# Fitting a nanobody to a helix and a strand on a DUF4333 protein

How does a binder grip a surface that mixes charged side chains, hydrophobic patches and exposed backbone? Each calls for different chemistry, and covering a polar group costs energy unless a new partner replaces its water. That is the problem at this helix-and-strand site on a DUF4333 domain-containing protein from Parafrankia.

Target sequence: MASVSACSGSVSIGGPDAVAEPELEQRVATALAEQMNQPVPNIDCPGNLAAEVDASIQCVLSVTGDTTRYPVDVRVTSVNGDDDVRFSAQVGTTPLPTDG

Starting nanobody: QVQLVESGGGLVQAGGSLRLSCAASGSISSFSSMGWYRQAPGKQRELVAVILRSGTTTYADSVEGRSTISSDNAKNTVYLQLSSLKPEDTAVYYCNADRILNWATLEIRSYWGQGTQVTVSS

Structure prediction before any mutation:
């Protein structure tokens, strides 16, 4: 019998081991839009973000109609229980190489 | 300390509608975004809809055209209207709010409700 509780707020089966990739992408995108007072950008992350302090992942920022892509460095800054995973997101100043 | 309380879930027949509510214990204007995520058994939690402080809304493709997110700052409440419900919409729906703790480093804290079950029968 599965032990997953509907009230846990988990991003994965069995507890908050990671922030799921689609959730991470959306949350980073909306936060950047609010920070920069700009439309919500595309954020593409290569996978889930482990819910461990200093776990990090590099995502890619792009906007519709623009081929320039920027790195976004995402790092877990604290973990306090199942639902309090905090992270920072910083857009790099050097665009990623264009790929044909 | 922030509390988010969902309501409005339940059992509904396919083709029906539901309105979910999420009441916050404090002012919702302090959040950078509020929204709804859902999780079906065996699946990752996925976006349904989000509304930013600016009023900008974003919807998952699976619900676009049949969902509306809105907020009422005076009541500290965010709503999700779902229509044309399908069995695939069956999930626990969670209210989420994000607060930006540090605008320079873009440090983000999330708050989650306990979830409300939506079950769509055929």
């Amino acid at each position: 019998m599965a032990s997953v509780s509907a009230c846990s707020g988990s991003v994965s089966i069995g507890g908050p081991d990671a922030v799921a990739e689609p959730e991470l992408e959306q949350r980073v995108a909306t936060a950047l839009a609010e920070q920069m007072n700009q439309p919500v950008p595309n954020i593409d992350c290569p996978g889930n973000l482990a819910a461990e302090v200093d776990a990090s992942i590099q995502c890619v920022l792009s906007v519709t109609g623009d081929t320039t892509r920027y790195p976004v460095d995402v790092r877990v800054t604290s973990v306090n229980g199942d639902d309090d995973v905090r992270f920072s997101a910083q857009v790099g100043t050097t665009p990623l190489p264009t790929d044909g | 300390q922030v509390q988010l309380v969902e309501s409005g879930g339940g059992l509904v027949q396919a083709g029906g509608s539901l309105r979910l509510s999420c009441a916050a214990s404090g002012s919702i204007s302090s959040f950078s975004s509020m929204g709804w995520y859902r999780q079906a058994p065996g699946k990752q939690r996925e976006l349904v809809a989000v509304i930013l402080r600016s009023g900008t809304t974003t919807y998952a493709d699976s619900v676009e055209g049949r969902s509306t997110i809105s907020s009422d700052n005076a009541k500290n409440t965010v709503y999700l209207q779902l229509s044309s419900l399908k069995p695939e919409d069956t999930a626990v729906y969670y209210c989420n709010a994000d607060r930006i703790l540090n605008w320079a480093t873009l440090e983000i804290r999330s708050y989650w409700g306990q979830g409300t079950q939506v079950t769509v029968s055929s």

All structures and binding effects here come from computation, and none is measured. Numbering is sequential along each chain, rather than following an antibody scheme. Mutations are always in the nanobody, and each variant is built on and compared with the running best.

## Variant 1

Q: What does S33->A + I108->F do? S33 in CDR1 grazes target T30, while I108 in CDR3 rests on target A31 and F87.

A: The variant ranks higher and becomes the running best. A33 still only grazes T30. F108 keeps the old contacts, including backbone pairing with F87, and adds target R27 and V28. The ring probably fills the space between helix and strand more fully, though the two mutations are not separated.

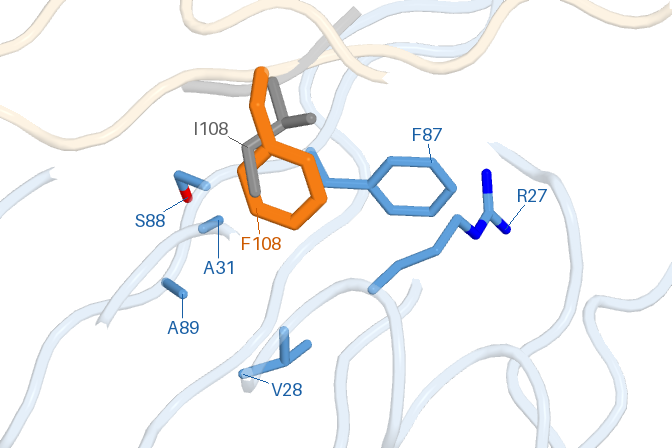
I108->F beside target R27, V28, A31 and F87, with the old side chain gray, the new one orange and target residues blue. Each close-up shows one of several predicted models, with close polar atoms joined by dashes; the text follows the consensus of the predictions, so the two can differ.

## Variant 2

Q: How does S54->V + L101->I + F108->L fare? S54 in CDR2 brushes target E34, L101 in CDR3 leans on target R86, and F108 bridges helix and strand.

A: Predicted affinity decreases. V54 has no steady contact, I101 hardly reaches R86, and L108 loses R27 and V28. Thinner packing is a plausible cause, but any of these mutations could contribute.

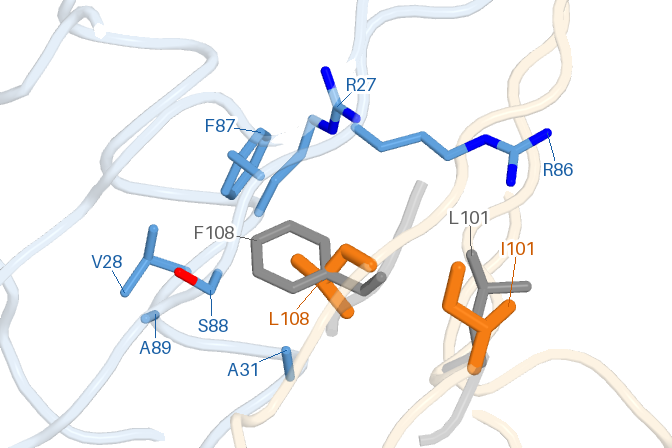
F108->L and L101->I near target R27, V28, A31, R86 and F87.

## Variant 3

Q: N96 in CDR3 has no lasting contact with the target. What happens with N96->D?

A: The predicted effect is positive, and D96 is carried forward. It forms a salt bridge with target R27, which already pairs with nanobody D98, and framework W112 now lies against that arginine too. Aspartate likely helps by supplying complementary charge with almost no change in size.

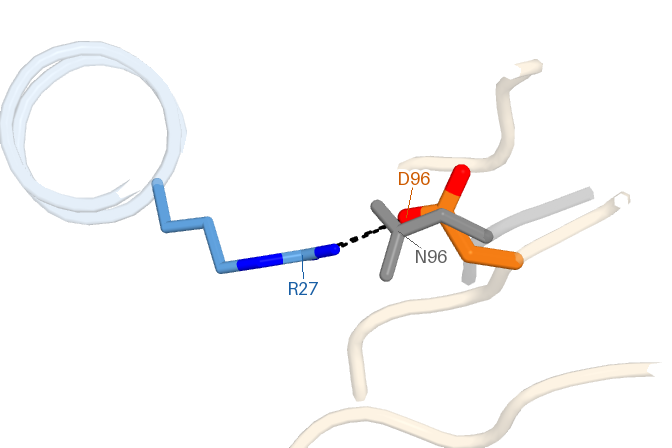
N96->D beside target R27.

## Variant 4

Q: L106 in CDR3 nestles against target A31, L32 and Q35. What follows from L106->E?

A: The variant ranks far lower. E106 touches Q35 and preserves backbone pairing with target A89, but loses A31 and L32. A carboxylate probably suits this hydrophobic patch poorly, and a new salt bridge from nanobody R53 to target E34 does not compensate.

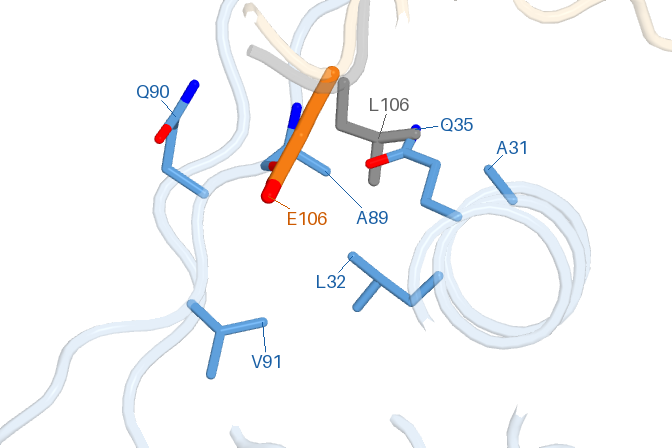
L106->E among target A31, L32, Q35 and A89.

## Variant 5

Q: What about W103->P, at a CDR3 residue whose ring covers target E34 and Q35?

A: The calculation strongly disfavors it. A backbone hydrogen bond to Q35 survives, but the packing disappears, and nanobody L52 also slips off E34. Proline presumably cannot replace the broad indole surface, and it may constrain the loop.

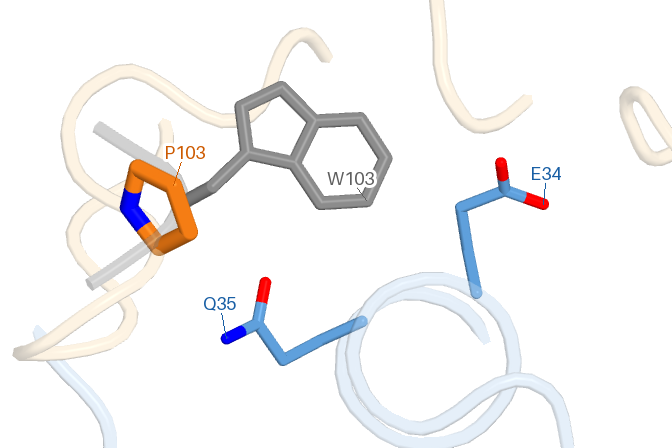
W103->P beside target E34 and Q35.

## Variant 6

Q: What comes of L52->M + W103->R + R109->E? L52 in CDR2 touches target T30 and E34, and W103 covers E34 and Q35. R109 in CDR3 salt-bridges target D84 and hydrogen-bonds to the D83 backbone, but sits near the like-charged R86.

A: The combination is expected to reduce affinity. M52 adds target A33 and V40, while R103 hydrogen-bonds to the helix backbone but stops packing against E34. E109 gains a salt bridge with R86 and gives up D83 and D84. The losses at 103 and 109 may outweigh the gains.

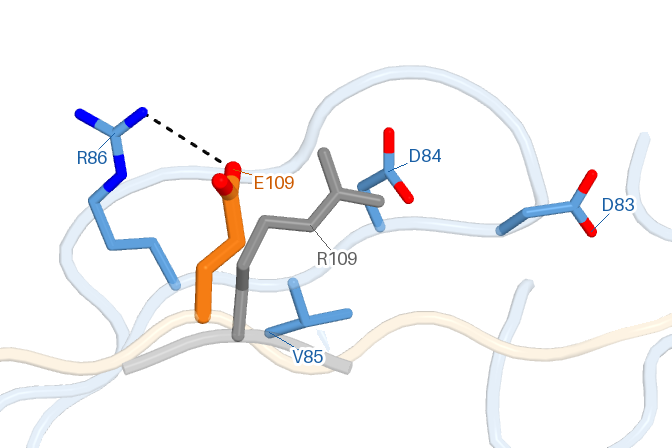
R109->E alongside target D83, D84, V85 and R86.

## Variant 7

Q: F108 contacts target R27, V28, A31 and F87. What does F108->L do alone?

A: It ranks lower. L108 holds on to F87 through both side chain and backbone, but lets go of the helix. This suggests that hydrophobicity needs to come with enough reach to span the gap.

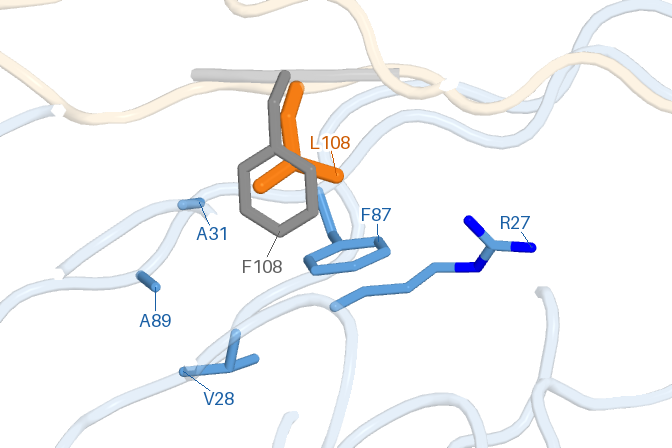
F108->L between target R27, V28, A31 and F87.

## Variant 8

Q: Nanobody A33, R53 and A104 only skim target T30, E34 and Q35, respectively. How does A33->N + R53->H + A104->Y compare?

A: Predicted affinity decreases sharply. Each replacement skims the same target residue as before, so the contacts do not explain the drop.

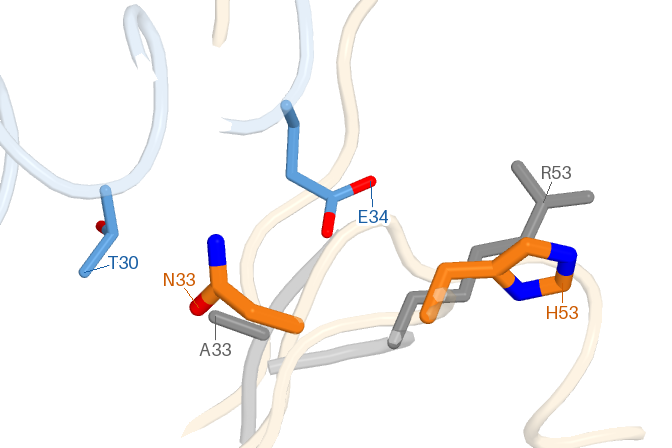
A33->N and R53->H near target T30 and E34.

## Variant 9

Q: E107 in CDR3 hydrogen-bonds to T77 on a target strand. What is the effect of E107->M?

A: The predicted effect is strongly negative, and the model cannot place the nanobody with confidence. Methionine is a poor hydrogen-bond acceptor, so losing the T77 link may matter, though no reliable structure confirms this.

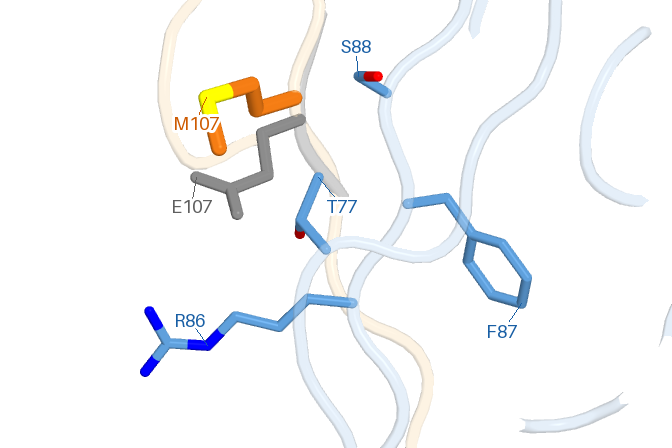
E107->M near target T77, R86, F87 and S88.

## Variant 10

Q: What does L106->F + F108->L bring? L106 sits on target A31, L32 and Q35, and F108 on R27, V28, A31 and F87.

A: The variant ranks far lower, with no trustworthy binding geometry. F108->L alone is milder, which hints that a ring fits poorly at 106, at least alongside L108.

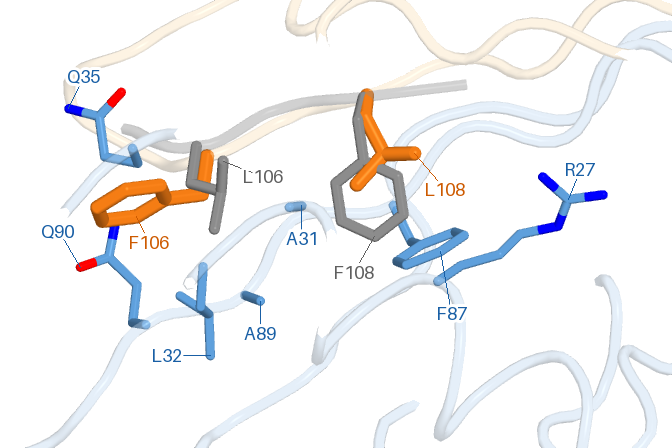
L106->F and F108->L near target A31, L32, Q35 and F87.

## Variant 11

Q: S32 in CDR1 touches target E34, D98 in CDR3 salt-bridges R27, and L101 leans on R86. What happens with S32->P + D98->G + L101->P?

A: The calculation heavily disfavors the set and leaves its placement uncertain. A charge partner for R27 is gone, and the prolines and glycine could reshape the loops, but their effects cannot be separated.

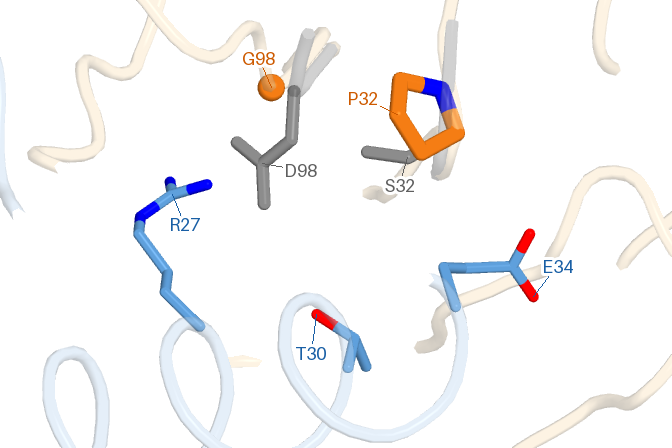
S32->P and D98->G, laid onto the earlier design's pose, with target R27, T30 and E34.

## Variant 12

Q: How does F108->G fare, at the ring lying between the target's helix and F87?

A: It is expected to reduce affinity greatly, and no dependable pose emerges. Glycine probably leaves the gap empty and loosens the backbone that pairs with F87.

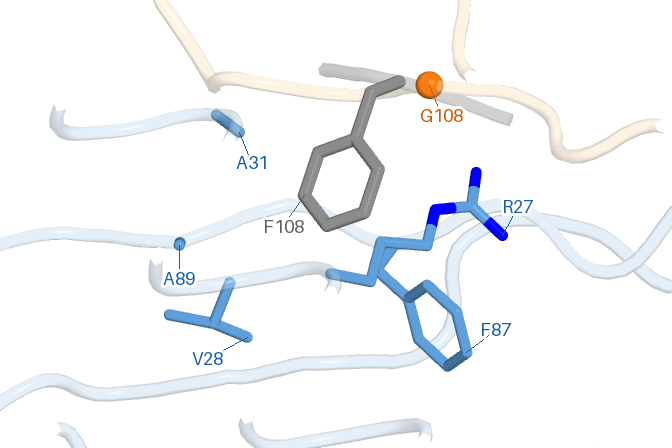
F108->G amid target R27, V28, A31 and F87.

## Variant 13

Q: What about A33->G + F108->L + R109->T? A33 grazes target T30, F108 spans helix and strand, and R109 engages target D83, D84 and R86.

A: The predicted effect is large and negative, and the docking is unreliable. The drop exceeds that of F108->L alone, so losing the D84 salt bridge or making CDR1 more flexible may add to the cost.

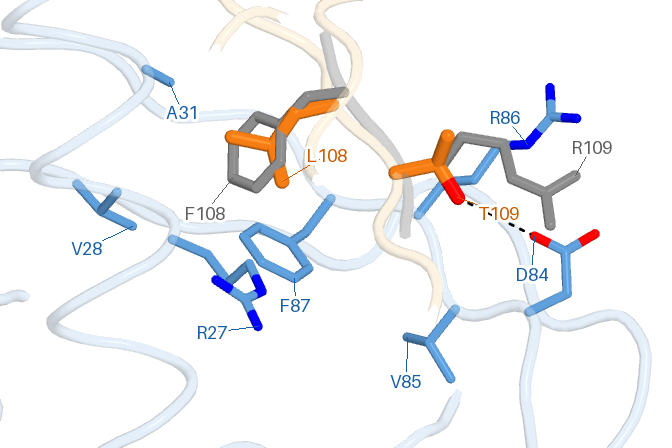
F108->L and R109->T near target R27, A31, D84, R86 and F87.

## Variant 14

Q: Nanobody D98 forms a salt bridge with target R27. What does D98->Y do?

A: Predicted affinity decreases steeply, and the model settles on no convincing complex. Both tyrosine here and glycine in variant 11 remove the negative charge, suggesting that D96 alone is not enough for R27. The ring's bulk may also interfere.

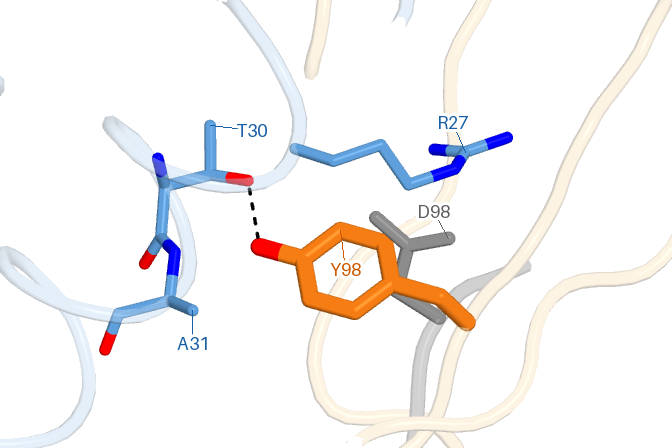
D98->Y near target R27, T30 and A31.

## Variant 15

Q: What follows from L52->M + T58->I + S110->A? L52 touches target T30 and E34, T58 in CDR2 has no steady partner, and S110 in CDR3 hydrogen-bonds to target R27.

A: The calculation favors this variant, making it the running best. M52 and I58 both reach target V40, while A110 packs against R27 in place of the hydrogen bond. Extra hydrophobic contact plausibly helps, but no mutation earns sole credit, and M52 also appears in lower-ranked variant 6.

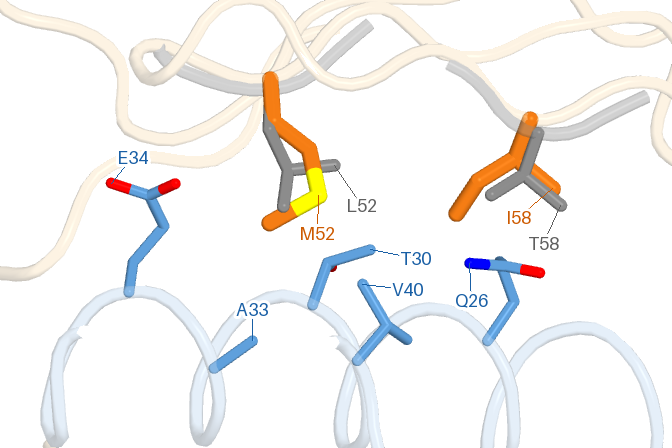
L52->M and T58->I near target T30, E34 and V40.

## Variant 16

Q: R53 in CDR2 brushes target E34, and W103 covers E34 and Q35. How does R53->K + W103->P compare?

A: It ranks far lower. K53 gains a backbone hydrogen bond to E34, but P103 again keeps only its backbone link to Q35. Given variant 5, the missing tryptophan is the likely main cause.

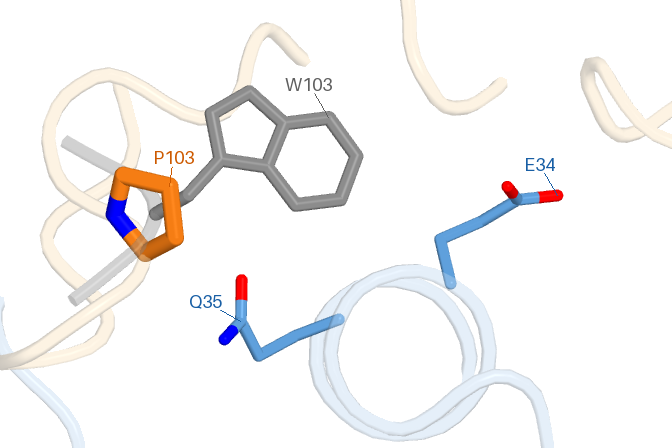
W103->P next to target E34 and Q35.

## What this target wants

The overall best is variant 15, carrying S33->A + L52->M + T58->I + N96->D + I108->F + S110->A. It ranks far higher than the start, with a confidently predicted interface.

Final nanobody: QVQLVESGGGLVQAGGSLRLSCAASGSISSFSAMGWYRQAPGKQRELVAVIMRSGTTIYADSVEGRSTISSDNAKNTVYLQLSSLKPEDTAVYYCDADRILNWATLEFRAYWGQGTQVTVSS

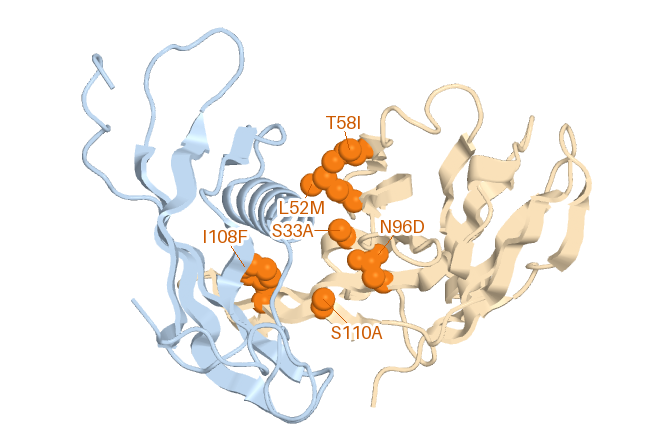
The whole final complex, with the target pale blue, the nanobody pale orange and side chains that differ from the start as orange spheres.

The predictions favor an interface carried mainly by CDR3, whose backbone at 106 and 108 pairs with target A89 and F87. They prefer phenylalanine at 108 to bridge helix and strand, leucine at 106 against target A31 and L32, and tryptophan at 103 over target E34 and Q35.

Around that core, they favor aspartates at 96 and 98 for target R27, and glutamate at 107 for target T77. Evidence from combined mutations also supports, less firmly, arginine at 109 facing target D84 and hydrophobic residues at 52 and 58 reaching target V40.

The calculations argue against shrinking 108, putting glutamate or probably a ring at 106, placing proline at 103, and removing the acidic side chain at 98 or 107.